# Reading mutations in a minibinder against an Anaerococcus protein

The target was a putative Se/S carrier protein-like domain-containing protein from Anaerococcus. Its site combined a largely hydrophobic strand surface with neighbouring helices and loops bearing several charged residues.

Target sequence: MKYFILVENAAIATSLLEILRKEKIKATLAPTPRQASHACGVSVYVYKKEDIEKIEPLAKKNQIKIDEIYKSDLDFDSKRNKFL

Starting binder, 64 residues: SPAEEALTRMYEGMMERQLAEASRRLPPGTDELYEAEMRIIQRFERDFIRDRRRIREAEAAAAQ

This is the structural model for those sequences.
């Protein structure tokens, strides 16, 4: 199971990423899954499922708008996983 | 801030153009396209965060 935080644009994605990393949450920028049908092609990928519940409170505390927490249940090719 | 907003527009524009170019040259749904997208995004993350931090630091110093 893979989790992608969908946001309006790349600036929001990088602001969220900085906040998450400051809180020691492992995350990175990644291409938005095509299945998500979202306008912004950049998302914040969060590695650990247990960190997902922390995302919305931290975003709200820092006045960052999240469009959606997208849950991908697709098994990715092992090549794609190595880039994450 | 206006400087930060201008930097943001510049970096987003550059990344959007590079992602669009990759999508034109590589088949959708392939590992090759995904790898190209990851490289573009990783360069953007490194450079934009660095430059935005520099602007924020300079503006904070000027406000003292």
């Amino acid at each position: 199971m893979k989790y992608f935080i969908l946001v309006e644009n790349a600036a929001i994605a990088t602001s969220l990423l900085e906040i998450l990393r400051k809180e020691k949450i492992k995350a990175t920028l990644a291409p938005t899954p095509r299945q998500a049908s979202h306008a912004c092609g950049v998302s914040v990928y969060v590695y650990k499922k247990e960190d997902i519940e922390k995302i919305e409170p931290l975003a709200k505390k820092n006045q960052i708008k999240i469009d959606e927490i997208y849950k991908s249940d697709l098994d990715f090719d092992s090549k794609r996983n190595k880039f994450l | 801030s206006p400087a930060e907003e201008a930097l943001t527009r510049m970096y987003e524009g550059m990344m959007e153009r590079q992602l669009a170019e990759a999508s034109r040259r590589l088949p959708p749904g392939t590992d090759e396209l995904y790898e190209a997208e990851m490289r573009i995004i990783q360069r953007f993350e490194r450079d934009f965060i660095r430059d935005r931090r520099r602007i924020r630091e300079a503006e904070a110093a000027a406000a003292q």

All structures were generated by a model, and the effects on binding were computed from them rather than measured. Each mutant was built on and compared with the best design so far, called the template.

## 1. p.Thr30Ser

Binder Thr30, in the loop between helices 1 and 2, only grazed target Arg80. The mutant ranked higher and became the template. Serine made the same marginal contact, leaving the gain unexplained.

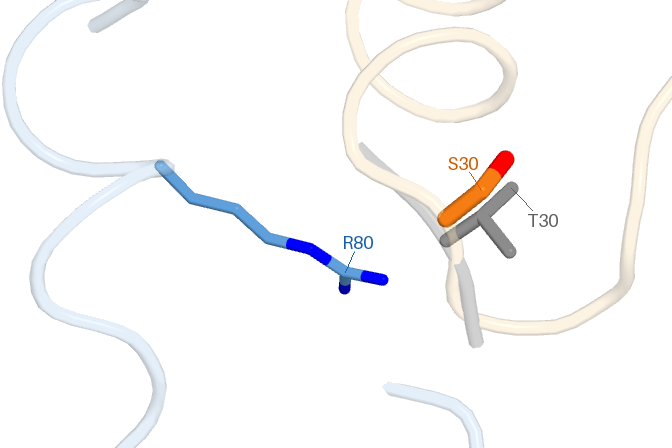
p.Thr30Ser beside target Arg80, with the old side chain gray, the new one orange and target residues blue. In every panel, a dashed line is a polar contact in that particular model; a bond that most other predictions lack is treated as absent in the text.

## 2. p.Glu45Val

On binder helix 2, Glu45 lay against target Leu17 and Leu29 and formed a salt bridge with Arg21. Predicted affinity hardly moved, so glutamate stayed. Valine retained only Leu29, suggesting that the bridge was dispensable or was offset by shifts elsewhere, including a bridge from binder Asp31 to target Arg80.

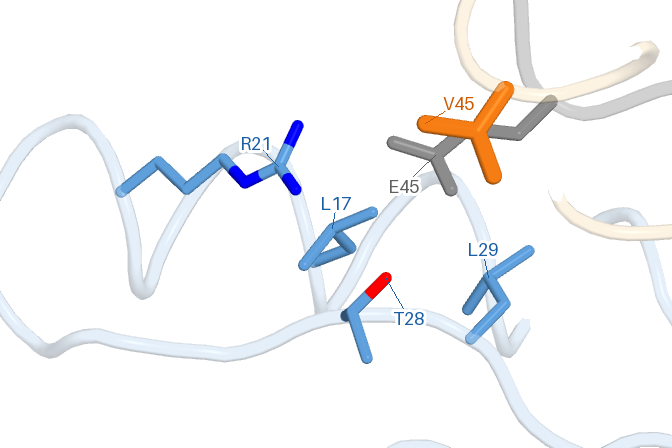
p.Glu45Val with target Leu17, Arg21 and Leu29.

## 3. p.Glu37Leu and p.Ile49Ser

Binder Glu37 touched target Pro31, while Ile49, further along helix 2, met target Thr14 and Glu18. This mutant was a far poorer predicted binder and was dropped. It could not be placed reliably. Lost hydrophobic packing at position 49 may have contributed, but neither mutation was tested alone.

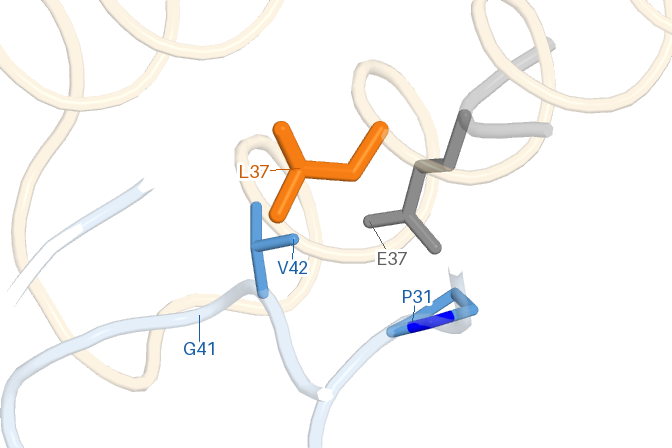
p.Glu37Leu near target Pro31, Gly41 and Val42.

## 4. p.Glu35Ser and p.Arg52Thr

In helix 2, Glu35 rested on target Phe83, and Arg52 hydrogen-bonded to target Ser15 and paired with Glu18. The mutant ranked far lower, and the template stood. No dependable binding mode emerged. Losing the salt bridge was a plausible cause, though inseparable here from the change at position 35.

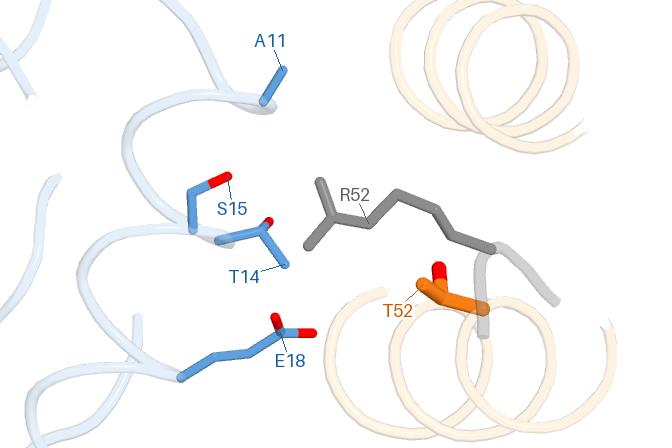
p.Arg52Thr with target Thr14, Ser15 and Glu18.

## 5. p.Glu12Arg

Glu12, in binder helix 1, contacted target Ala10 and hydrogen-bonded to the Ala11 backbone. Predicted affinity decreased, so glutamate was retained. The mutant's placement was uncertain, but exposed backbone amides at the start of a target helix would probably suit a carboxylate better than a positive group.

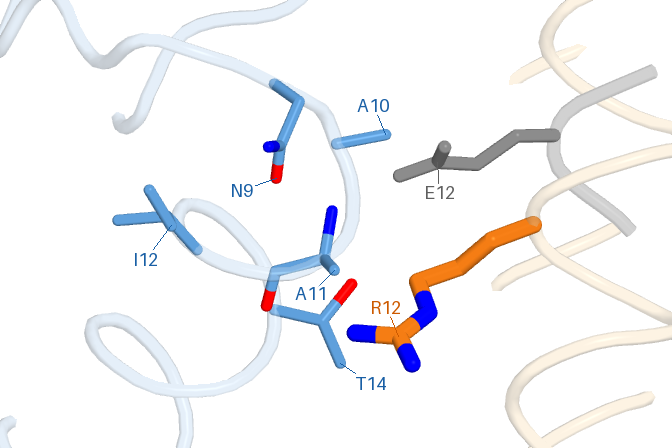
p.Glu12Arg near target Asn9, Ala10 and Ala11.

## 6. p.Thr8Asn and p.Glu45Arg

Thr8, in helix 1, scarcely reached target Ala11, while binder Glu45 contacted target Leu17, Leu29 and Arg21. The modelled interface improved, and both mutations were carried forward.

Asn8 settled against Ala11, and Arg45 kept the Leu29 contact despite bringing a like charge near Arg21. Binder Gln42 gained a hydrogen bond to target Thr28, while binder Glu12 traded its backbone bond for contact with target Asn9. Added packing may have outweighed the repulsion, but neither mutation could be credited separately.

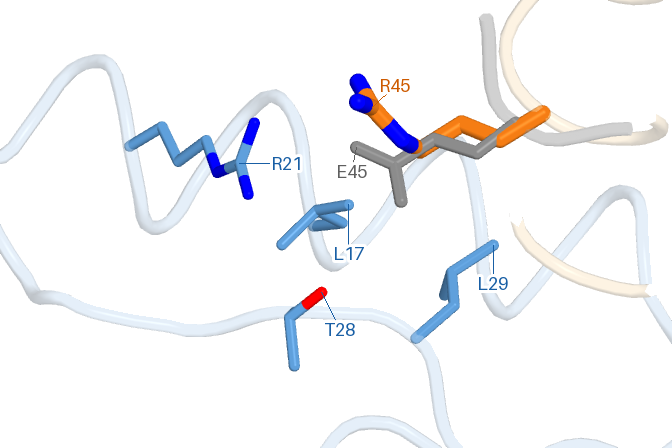
p.Glu45Arg with target Leu17, Arg21, Thr28 and Leu29.

## 7. p.Arg52Asn

Binder Arg52 formed a salt bridge with target Glu18. Predicted affinity decreased sharply, and arginine stayed. Although the new contacts could not be established, this single mutation suggested that a short, neutral amide could not replace a long, positive side chain reaching Glu18.

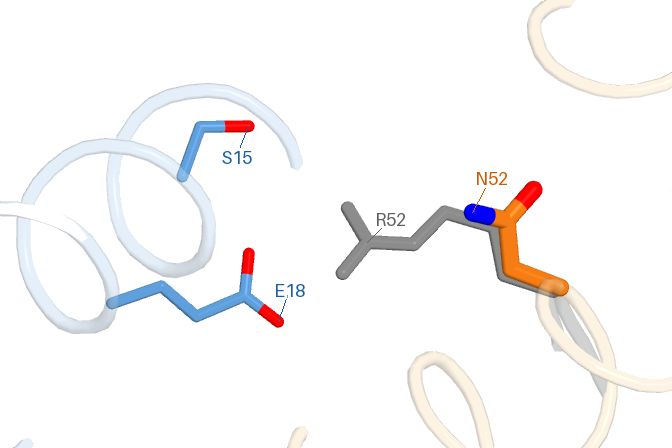
p.Arg52Asn laid onto the earlier design's pose, with target Ser15 and Glu18.

## 8. p.Arg45Val

Binder Arg45 leaned on target Leu29, close to Arg21. The valine mutant ranked lower and was set aside. It still touched Leu29 and removed the like-charge pairing, so local contacts offered little explanation. Elsewhere, binder Glu12 lost contact with target Asn9.

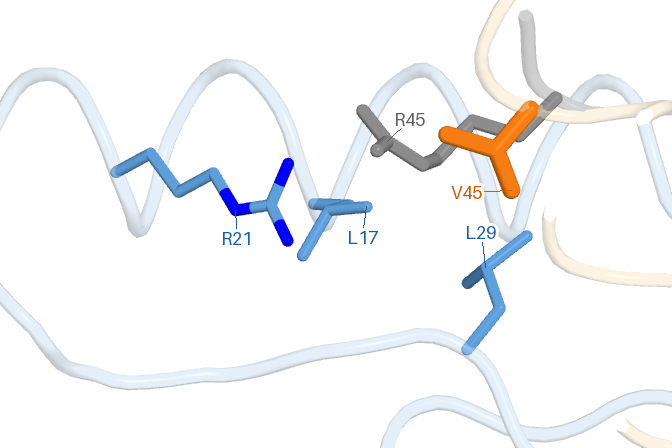
p.Arg45Val beside target Leu17, Arg21 and Leu29.

## 9. p.Ile41Leu

From the middle of helix 2, Ile41 nestled against target Leu29, Ala30, Pro31 and Val42. Leucine made a much poorer predicted binder and was rejected. The model found no convincing placement. Since these side chains are isomers, the strand surface probably favored isoleucine's β-branched shape.

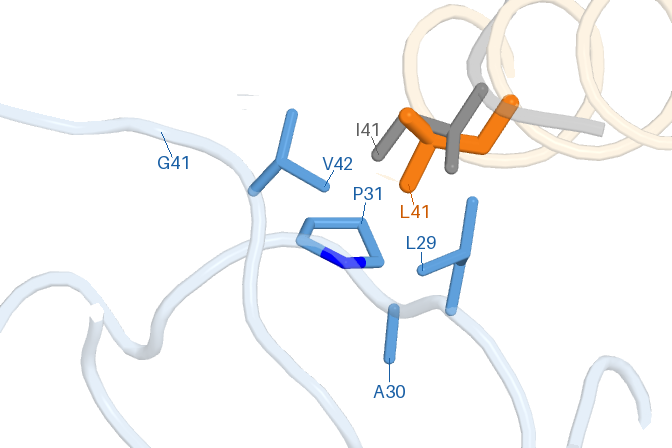
p.Ile41Leu with target Leu29, Ala30, Pro31 and Val42.

## 10. p.Met15Leu

Met15, in helix 1, touched target Ala10 and Val42. Predicted affinity increased greatly, making this the template. Leu15 kept only Val42, while binder Leu19 came into contact with target Gly41. The shorter, less flexible leucine may have seated the helix more comfortably.

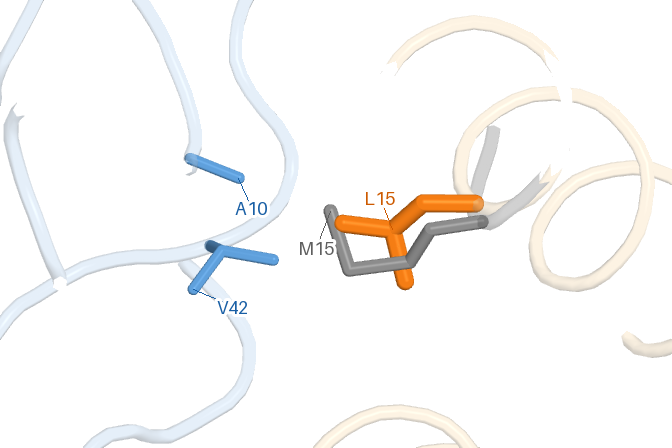
p.Met15Leu near target Ala10 and Val42.

## 11. p.Ile41Met

Binder Ile41 still covered target Leu29, Ala30, Pro31 and Val42. With methionine, the modelled interface deteriorated markedly, so isoleucine remained. Met41 missed Leu29, and binder Leu19 left target Gly41. As with leucine, hydrophobicity without the matching shape seemed insufficient.

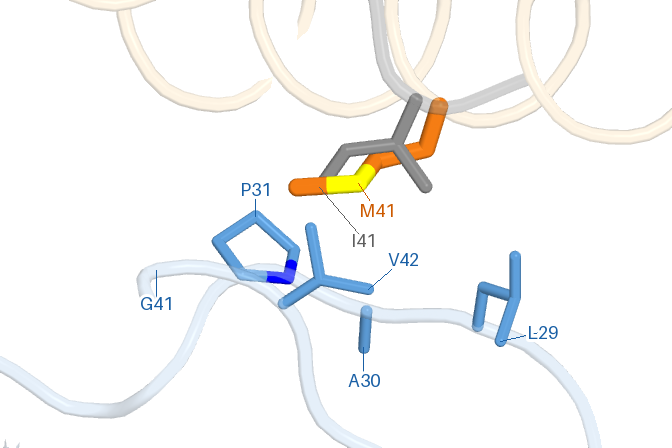
p.Ile41Met among target Leu29, Ala30, Pro31 and Val42.

## 12. p.Leu15Trp and p.Gln42Val

Binder Leu15 sat against target Val42, whereas Gln42 in helix 2 had no consistent partner in this template. The pair ranked far lower and was discarded. Trp15 reached target Ala10, Cys40 and Val42, the new valine made no lasting contact, and binder Leu19 lost target Gly41. The bulky indole may have displaced helix 1, although valine's low helix propensity could also have mattered.

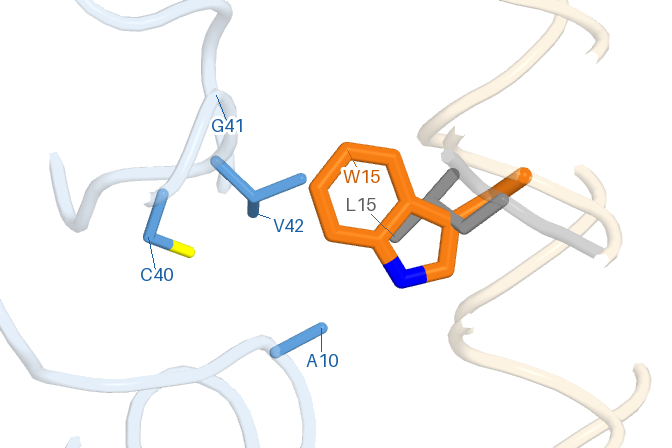
p.Leu15Trp with target Ala10, Cys40, Gly41 and Val42.

## 13. p.Asn8Thr

Binder Asn8 rested against target Ala11. Restoring threonine left the ranking essentially unchanged, and asparagine stayed. Thr8 only brushed Ala11, but binder Glu12 regained its bond to that residue's backbone, possibly compensating. The contact between binder Leu19 and target Gly41 disappeared here too, suggesting that it was not essential.

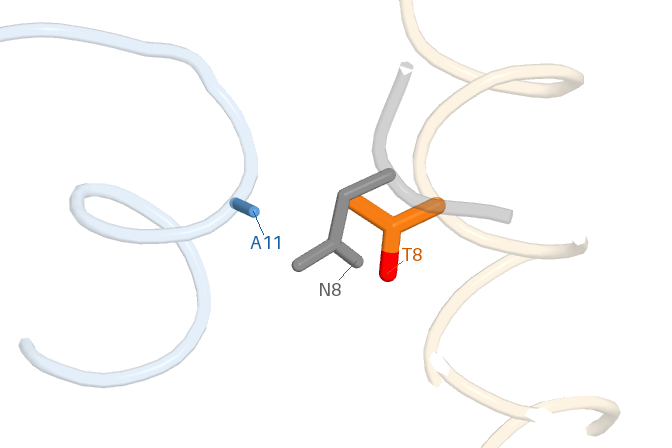
p.Asn8Thr beside target Ala11.

## 14. p.Arg45Val

In the template now carrying Leu15, Arg45 still lay on target Leu29 near Arg21. This time valine gave a comparable predicted binder, and the template kept arginine. Val45 touched both Leu17 and Leu29, and binder Ile49 reached target Glu18, perhaps balancing lost contacts with target Asn9 and Gly41. Any advantage of arginine apparently depended on the surrounding sequence.

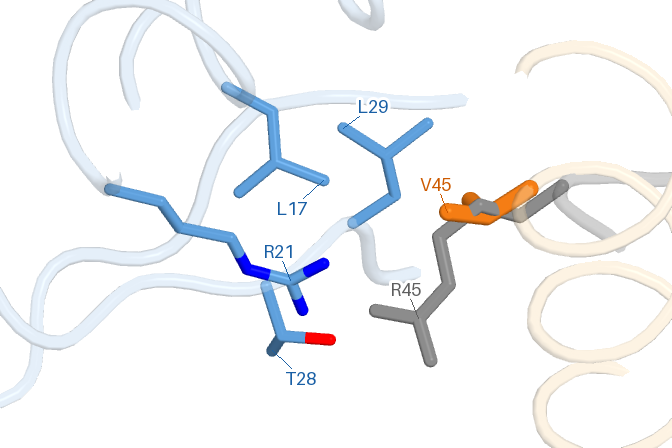
p.Arg45Val with target Leu17, Arg21, Thr28 and Leu29.

## 15. p.Met38Ile

Met38, in helix 2, spanned target Ala30, Pro31 and Phe83. Predicted affinity held about level, so methionine was kept. Isoleucine touched only Pro31, implying that methionine's extra reach added little.

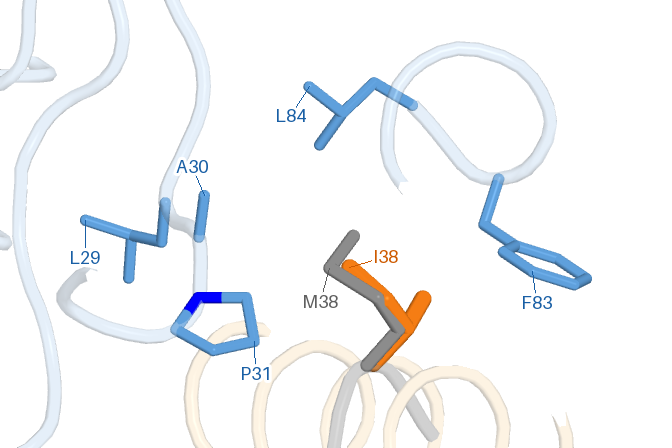
p.Met38Ile near target Ala30, Pro31 and Phe83.

## 16. p.Glu12Lys and p.Phe44Ile

Binder Glu12 touched target Asn9 and hydrogen-bonded to the Ala10 backbone, while Phe44 in helix 2 contacted target Ala10 and Leu29. The mutant ranked far lower and was not adopted. Its position on the target was unresolved. Charge reversal at position 12 echoed p.Glu12Arg, but losing the aromatic ring could also have contributed.

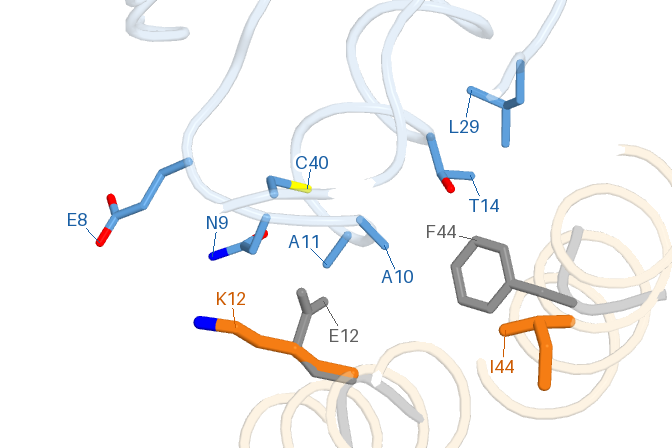
p.Glu12Lys and p.Phe44Ile laid onto the earlier design's pose, with target Asn9, Ala10 and Leu29.

## The final design and what the predictions favored

Mutant 10 was the best overall, carrying p.Thr8Asn, p.Met15Leu, p.Thr30Ser and p.Glu45Arg. It ranked far higher than the start, with a confidently predicted interface.

Final sequence: SPAEEALNRMYEGMLERQLAEASRRLPPGSDELYEAEMRIIQRFRRDFIRDRRRIREAEAAAAQ

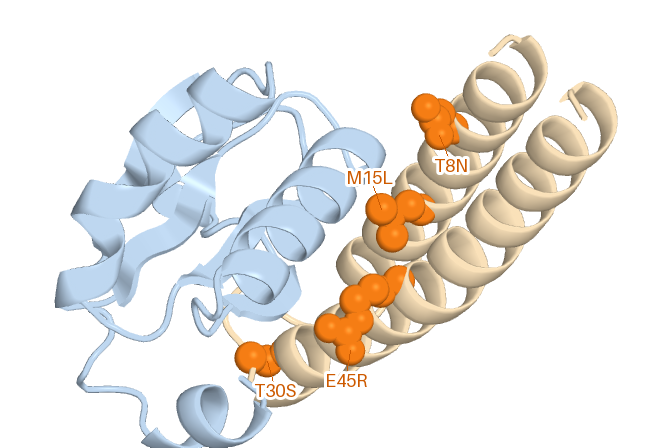
The final complex, with the target pale blue, the binder pale orange and side chains differing from the start as orange spheres.

The predictions favored a closely fitted hydrophobic centre, with binder Ile41 on target Leu29, Ala30, Pro31 and Val42, and binder Leu15 against Val42. Around it, they favored acidic Glu12 by the target backbone at Ala10 and Ala11, and long, positive Arg52 opposite target Glu18. Binder Tyr34, Phe44 and Phe48 supplied aromatic packing, though none was tested alone.

Serine was preferred to threonine at binder position 30 for unclear reasons, while positions 8, 38 and, depending on context, 45 tolerated alternatives. The changes to avoid were reshaping Ile41, reversing the charge of Glu12 and replacing Arg52 with a short, neutral residue. Tryptophan at position 15 and serine at position 49 also looked risky, but only on the evidence of double mutants.